# Fitting a minibinder to NAD(P)H-dependent oxidoreductase subunit E

This site asks a binder to handle several kinds of chemistry at once. An acidic helix, a stretch rich in aromatic rings and accessible backbone, and a largely hydrophobic patch of strands and loops all lie close together. Any polar group buried against them gives up water and needs a partner in return.

The target is NAD(P)H-dependent oxidoreductase subunit E from Bacillota, possibly a single domain of it. All structures and binding outcomes here come from prediction, not measurement.

Target sequence: MKMAKIEQILEKYGSDPAEIQEILLDVQEEEGYLSQDSLRLLSEKLSLPLSKLYHMATFYEALSLKPLGRYQFQVCTGTACHVRGASRVLDELNTELKINPGEVTPDLNFGLKTVNCVGACALGPVVVVEGKYYGNMSALKVKDLLKHYAKLAKAEQKN

The starting design is a 63-residue minibinder with three helices and a short tail: SLRRMVARMMKYVLEAGGTKETFPEIRDEIVAILRRELRAQGKSEEEIAQIVHMILIRVQPRQ

Computed backbone of the complex, before any changes:
């Protein structure tokens, strides 16, 4: 099963090691994280050093060697965001999800992470969830945001 | 799509020899590339800022 899915991903990219970034992102989306077994198989199939794959997986914020939540809440932190209440947003997420940054809920539906400010947070506090950008966040809006994703997670499980 | 842009910029960071120390210069290059491409697609400046921000979050060095 896992091998067949990885082979489908490899076929999609012609088993081309130059496409390793796309391949890793697809594998991570399929499995929820980059497992040791998957990285070893990719290393073999693409003739890439396993050390290179581990370096990539530990370097980029986009890649994870640990299980990610289905919906990963990323809170942008920095001096400007802190003044605007990013810590209160983070605290509310911590309280509602009952996890600390870097952790995932036991049902694997939700993860929480802080990310460094990259100099573009004019509309902080910012929370990013699965490619959706939420500016001007507050503790109250966190409750609404979580209701939304709880509904999505429930609907996905029935499908 | 955002995922494809992330992958392209991850490749850019890798080929440029990106590190925590060199990332600020690489980040500025990425911003210029992405803004140029997204403007050519007719995206608004607000949408461009959000897309660039989400890409930078993902391609930055961990911790």
């Amino acid at each position: 099963m896992k091998m067949a899915k990885i082979e489908q991903i490899l076929e999609k990219y012609g088993s081309d090691p130059a496409e390793i970034q796309e391949i890793l992102l697809d594998v991570q989306e399929e499995e929820g994280y980059l497992s040791q077994d998957s990285l070893r198989l990719l290393s073999e199939k693409l003739s890439l050093p396993l050390s290179k794959l581990y370096h990539m997986a530990t370097f980029y914020e986009a890649l994870s060697l640990k299980p990610l939540g289905r919906y990963q809440f990323q809170v942008c932190t920095g001096t400007a965001c802190h003044v605007r209440g990013a810590s209160r947003v983070l605290d509310e997420l911590n309280t509602e999800l009952k996890i600390n940054p870097g952790e995932v809920t036991p049902d694997l539906n939700f993860g929480l992470k802080t990310v460094n400010c990259v100099g573009a947070c004019a509309l902080g506090p910012v929370v990013v969830v699965e490619g959706k950008y939420y500016g001007n966040m507050s503790a109250l809006k966190v409750k609404d945001l979580l209701k939304h994703y709880a509904k999505l997670a429930k609907a996905e499980q029935k499908n | 799509s955002l995922r494809r842009m992330v992958a392209r910029m991850m490749k850019y960071v890798l080929e440029a020899g990106g590190t925590k120390e060199t990332f600020p210069e690489i980040r500025d290059e990425i911003v210029a590339i992405l803004r140029r491409e997204l403007r050519a697609q007719g995206k608004s400046e607000e949408e461009i800022a959000q897309i660039v921000h989400m890409i930078l979050i993902r391609v930055q060095p961990r911790q």

Binder helix 1 lies against the target's Q21, E22, L25 and Y60, while helix 3 covers the target's V115, V118, V128 and Y133. The tail runs along target residues F59 to A62. Each variant adds one mutation to the running best, which at first is the starting design.

## The tail

What does R62->K do near the tip of the binder's tail? The modelled interface improves greatly, and this variant becomes the running best. Arginine forms a salt bridge with the target's E61 and hydrogen bonds to the backbone of Y60 and L63, but it also sits near the target's positively charged K113. Lysine gives up the salt bridge and escapes that like charge. It keeps the backbone bonds, adds one to the target's A57 and packs against Y60. Its compact ammonium group probably suits this cluster of backbone oxygens better than arginine's broad, flat tip.

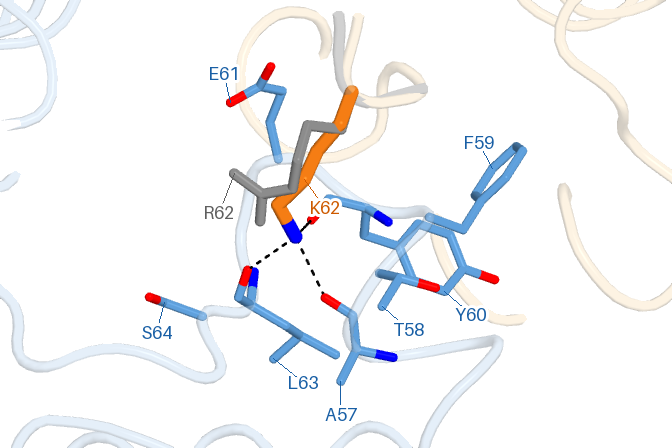
R62->K with target residues A57 to E61, L63 and S64, showing the old side chain in gray, the new one in orange and the target in blue. These views use one predicted model apiece and draw its polar contacts as dashes; the discussion ignores those that don't recur across predictions.

## Helix 1 and the acidic face

How does R4->N fare early in helix 1? It is predicted to be neutral and is not kept. In the running best, the binder's R4 only grazes the target's E22, whereas asparagine hydrogen bonds to it. Such a bond may gain little over the ones both groups could make with water.

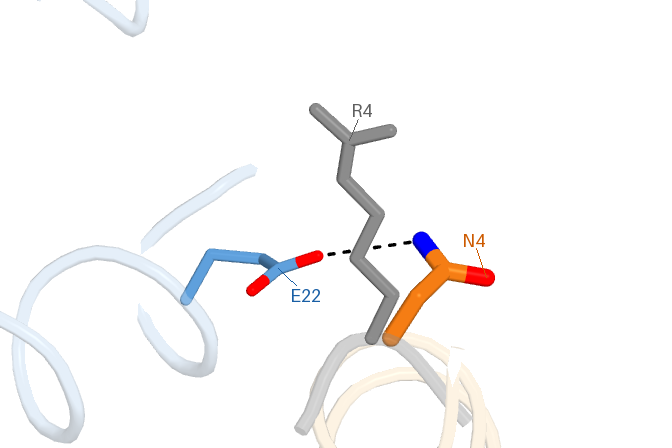
R4->N beside the target's E22.

What about A7->R, one turn further along? The variant is predicted to bind worse and is set aside. Alanine rests against the target's Q21 and E22, while arginine reaches L25 and forms salt bridges with E22, D26 and E29. The charges match, but the binder's R3 loses its packing on the target's L25, and the binder's M10 loses both its contact with L63 and its backbone hydrogen bond to Y60. The long side chain seems to reseat the helix at a cost that the new contacts do not repay.

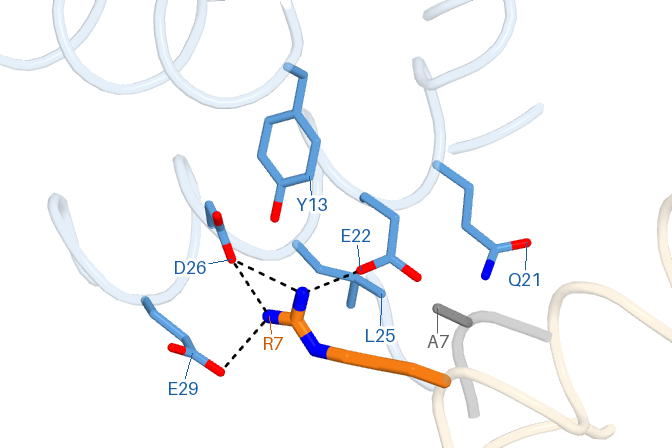
A7->R among the target's Q21, E22, L25, D26 and E29.

## The tail and helix 3

Does Q63->N matter at the binder's C-terminus? The modelled interface is essentially unchanged, so glutamine stays. Both amides hydrogen bond to the target's N116, although the shorter one no longer packs against it. Keeping the polar contact may be enough at a chain end.

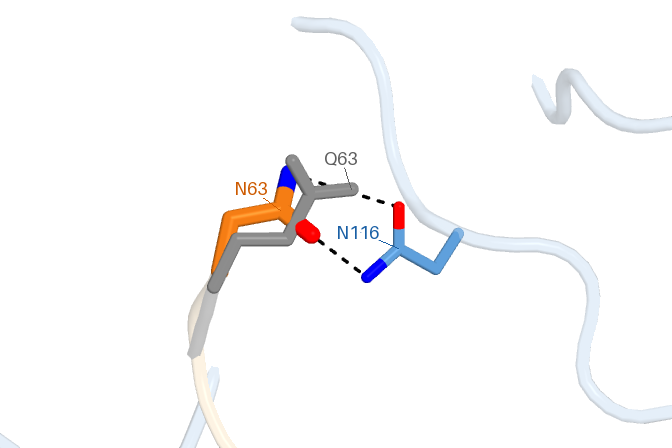
Q63->N next to the target's N116.

What happens with Q50->I in helix 3? The mutation is predicted to be neutral and is not adopted. Glutamine lies against the target's Y133, and isoleucine touches both Y133 and L123. The binder's H53 and I57 also gain hydrophobic contacts, while its Q60 comes away from the target's V118. These changes may simply offset one another.

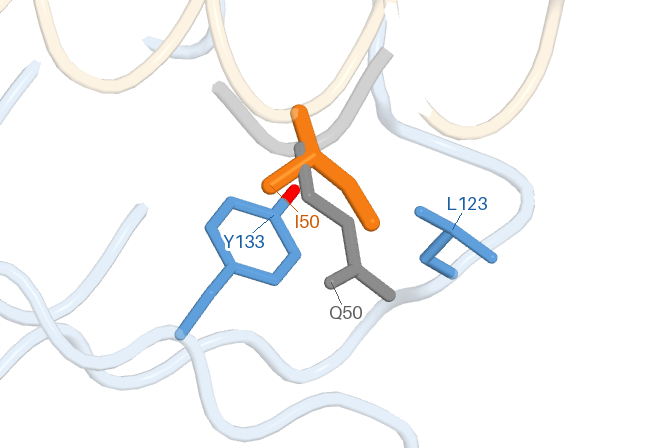
Q50->I with the target's L123 and Y133.

How does the complex respond to Q60->E in the tail? The change is computed to be unfavorable and is dropped. Glutamine packs against the target's E61 and V118. Glutamate keeps the main-chain bond and packing with E61 and hydrogen bonds to N116, but it loses V118, and the binder's H53 shifts away from the target's V126. A likely explanation is that a carboxylate sits poorly between an acidic residue and a hydrophobic one, where an uncharged amide is comfortable.

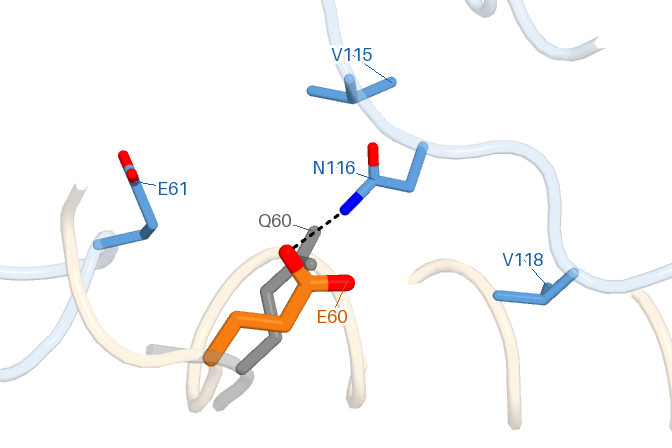
Q60->E amid the target's E61, V115, N116 and V118.

## Along helix 1

What comes of R4->M, which puts a nonpolar side chain in helix 1? The variant is predicted to bind about as well as the running best, and it is not retained. Methionine, like arginine, only brushes the target's E22. The positive charge here appears to contribute little.

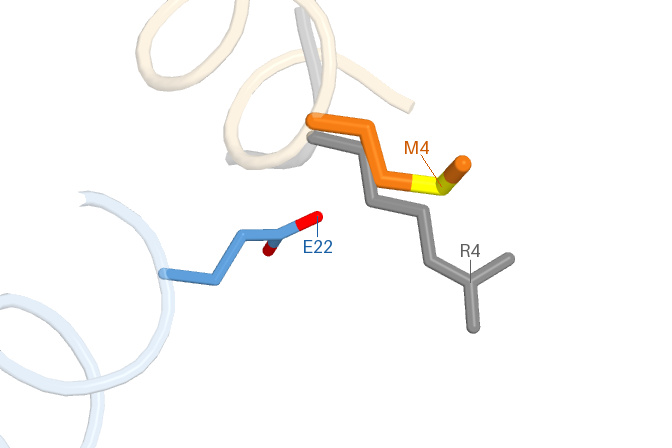
R4->M near the target's E22.

What is the effect of M10->W in the middle of that helix? The modelled interface deteriorates sharply, and methionine stays. It nestles among the target's Q21, L25, Y60 and L63, with a backbone hydrogen bond to Y60. Tryptophan touches the same residues plus M56 and A62, but loses that bond. The binder's A7 also leaves the target's Q21, its V13 leaves F59, and its R58 loses a main-chain bond to E61. The rigid ring is probably too bulky for a space that flexible methionine fills easily, disturbing contacts as far away as helix 3.

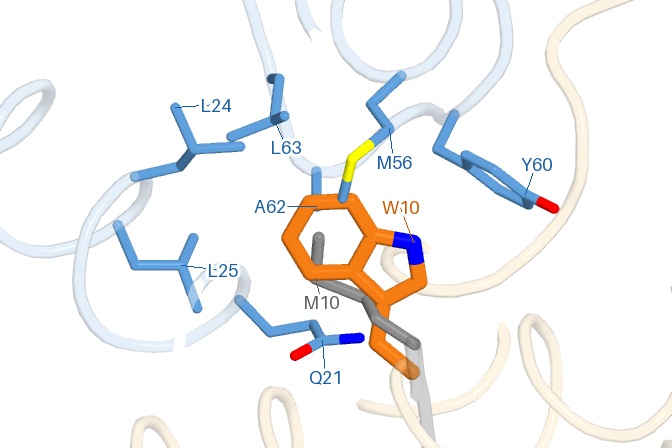
M10->W surrounded by the target's Q21, L24, L25, M56, Y60, A62 and L63.

And L14->D, another turn along? This mutation is predicted to stabilize the complex, and it joins K62 in the running best. Leucine makes only glancing contact with the target's Q21, K52 and Y60. Aspartate hydrogen bonds to Q21 and Y60, packs against Y60 and adds a backbone hydrogen bond with it. The binder's M10 and V13 lose their contacts with the target's L25 and F59, respectively. A short acceptor suited to the nearby amide and hydroxyl groups seems to be worth more than that lost packing.

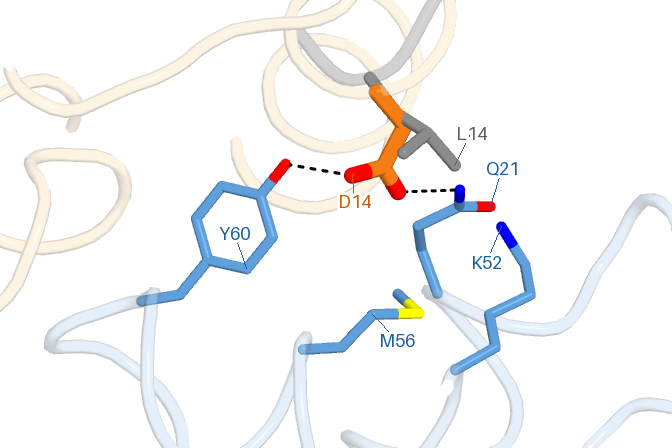
L14->D with the target's Q21, K52, M56 and Y60.

## Across the three helices and a connecting loop

Does I55->T in helix 3 make a difference? It is predicted to be neutral and is not carried forward. Neither side chain has a lasting contact with the target, which probably explains the result. The binder's K62 loses its packing on the target's T58 without evident cost.

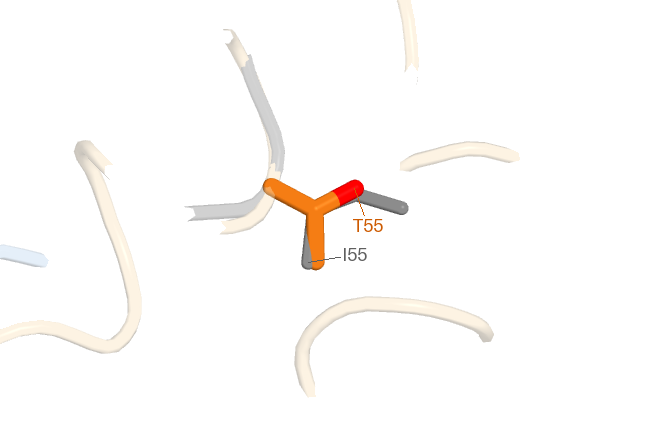
I55->T, with no target residue close enough to draw.

What does K20->P do in the loop after helix 1? Predicted binding holds level, and lysine remains. Proline settles against the target's F59, which lysine only skims. Proline often pairs well with aromatic rings, but this contact may be too small to count.

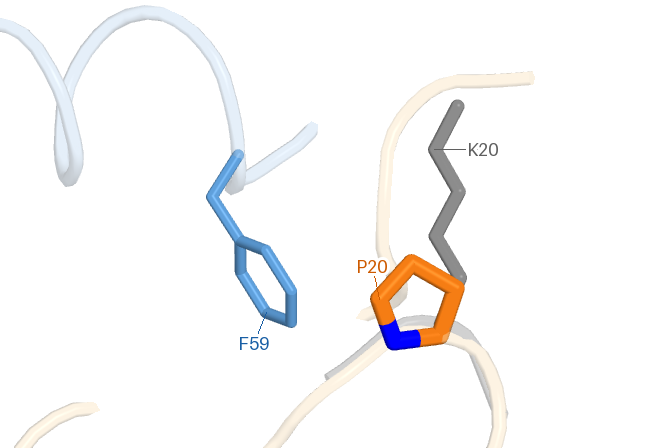
K20->P beside the target's F59.

How does K11->R play out in helix 1? The modelled interface neither improves nor deteriorates, so the running best stands. Lysine packs on the target's Q21. Arginine does too, adding hydrogen bonds to Q21 and the backbone of A18, plus a salt bridge with E19. The contacts alone do not explain why these additions bring no gain.

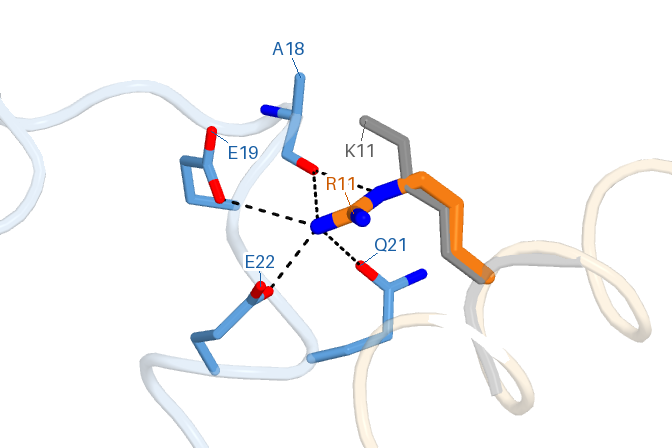
K11->R with the target's A18, E19, Q21 and E22.

What follows from A49->G in helix 3? The mutation is computed to be neutral and is left out. Alanine's faint contact with the target's A120 disappears, and the binder's H53 takes over from its Q60 in packing on the target's V118. The methyl group appears to add little to the interface.

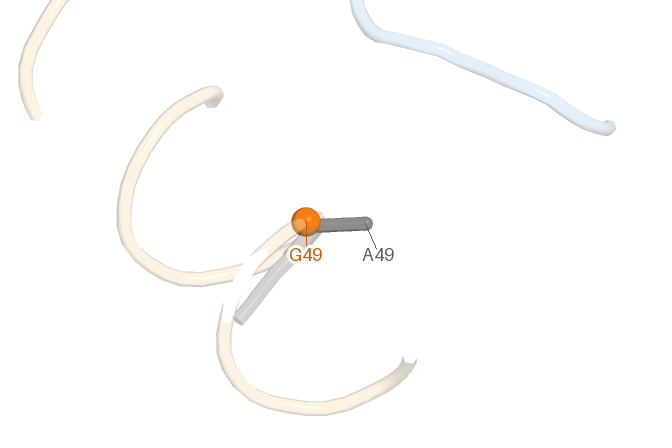
A49->G, with no target residue near enough to be shown.

What does the charge reversal R3->E do at the start of helix 1? The variant is predicted to bind about equally well, and arginine is retained. R3 packs against the target's L25 and D26 and forms salt bridges with D26 and E29, whereas glutamate merely grazes L25. Those bridges therefore seem dispensable, perhaps because water competes well for the charges.

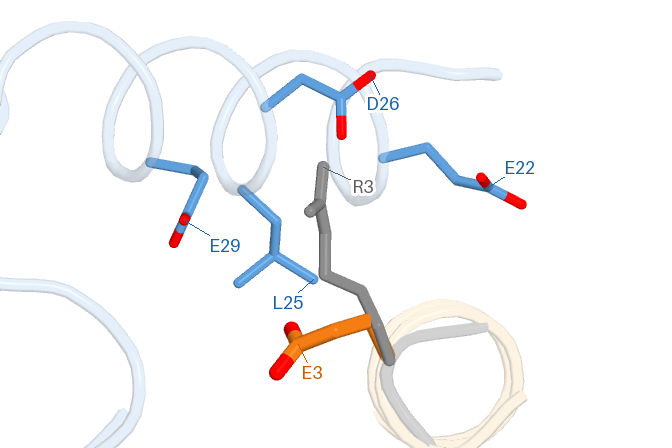
R3->E facing the target's E22, L25, D26 and E29.

How does the conservative mutation R4->K compare? It is predicted to be neutral and is not taken up. Lysine forms a salt bridge with the target's E22, which arginine hardly reaches, and the binder's K62 loses contact with the target's T58. With asparagine, methionine and lysine all matching arginine, position 4 looks broadly tolerant.

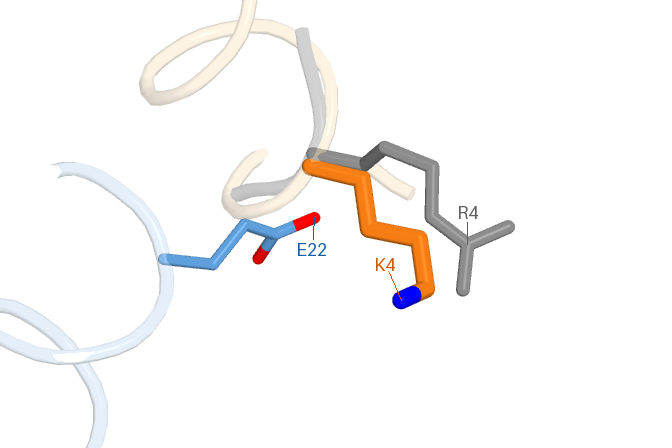
R4->K alongside the target's E22.

What about F23->L in helix 2? The modelled interface stays much the same, and phenylalanine is kept. Neither residue contacts the target consistently. The binder's D14 loses its backbone hydrogen bond to the target's Y60, and the binder's R3 approaches the target's like-charged K12, but neither shift appears to matter much.

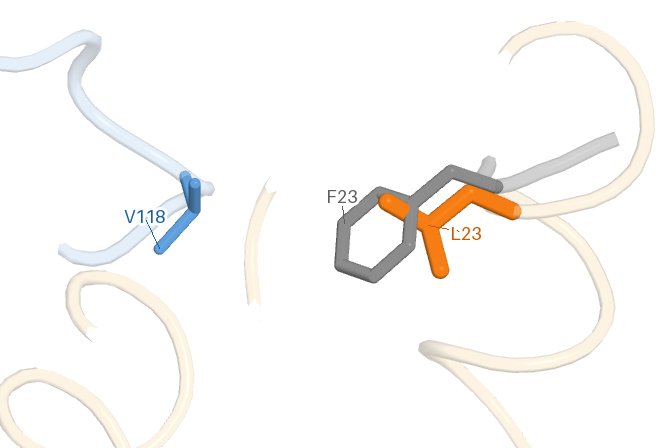
F23->L with the target's V118.

## What this target wants

The best design overall carries R62->K + L14->D. It is predicted to bind far better than the starting design, with a confidently modelled interface.

Its sequence is: SLRRMVARMMKYVDEAGGTKETFPEIRDEIVAILRRELRAQGKSEEEIAQIVHMILIRVQPKQ

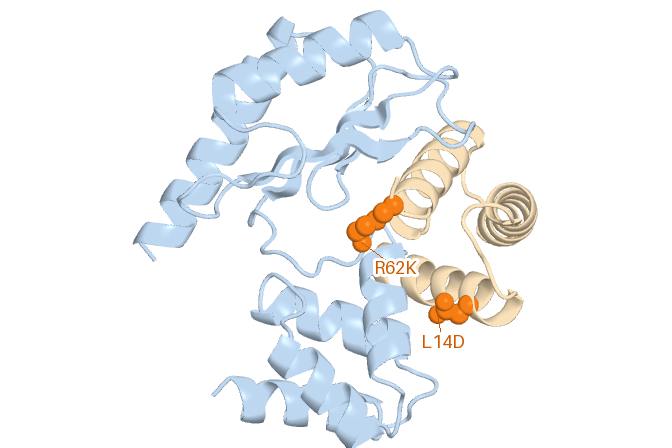
The whole final complex, with the target in pale blue, the binder in pale orange and the side chains that differ from the start as orange spheres.

The predictions favor a binder anchored around target residues A57 to L63. Binder position 62 does best with lysine, bonding to the backbone of A57, Y60 and L63. Position 14 favors a short acceptor, aspartate, for the target's Q21 and Y60. Fit seems to matter nearby, with a small residue at 7, flexible methionine at 10 and uncharged glutamine at 60.

The binder's R58, Q60 and K62 pair their main chain with the target's. Its H53, M54, L56 and I57 cover the hydrophobic patch that includes the target's V115, V118, V128 and Y133, although no variant tests those four directly.

Binder positions 3, 4, 11, 20, 23, 49, 50, 55 and 63 tolerate the mutations tried, and extra salt bridges to the target's acidic face bring no predicted gain. The models argue against a long side chain at 7, a bulky ring at 10 and a negative charge at 60.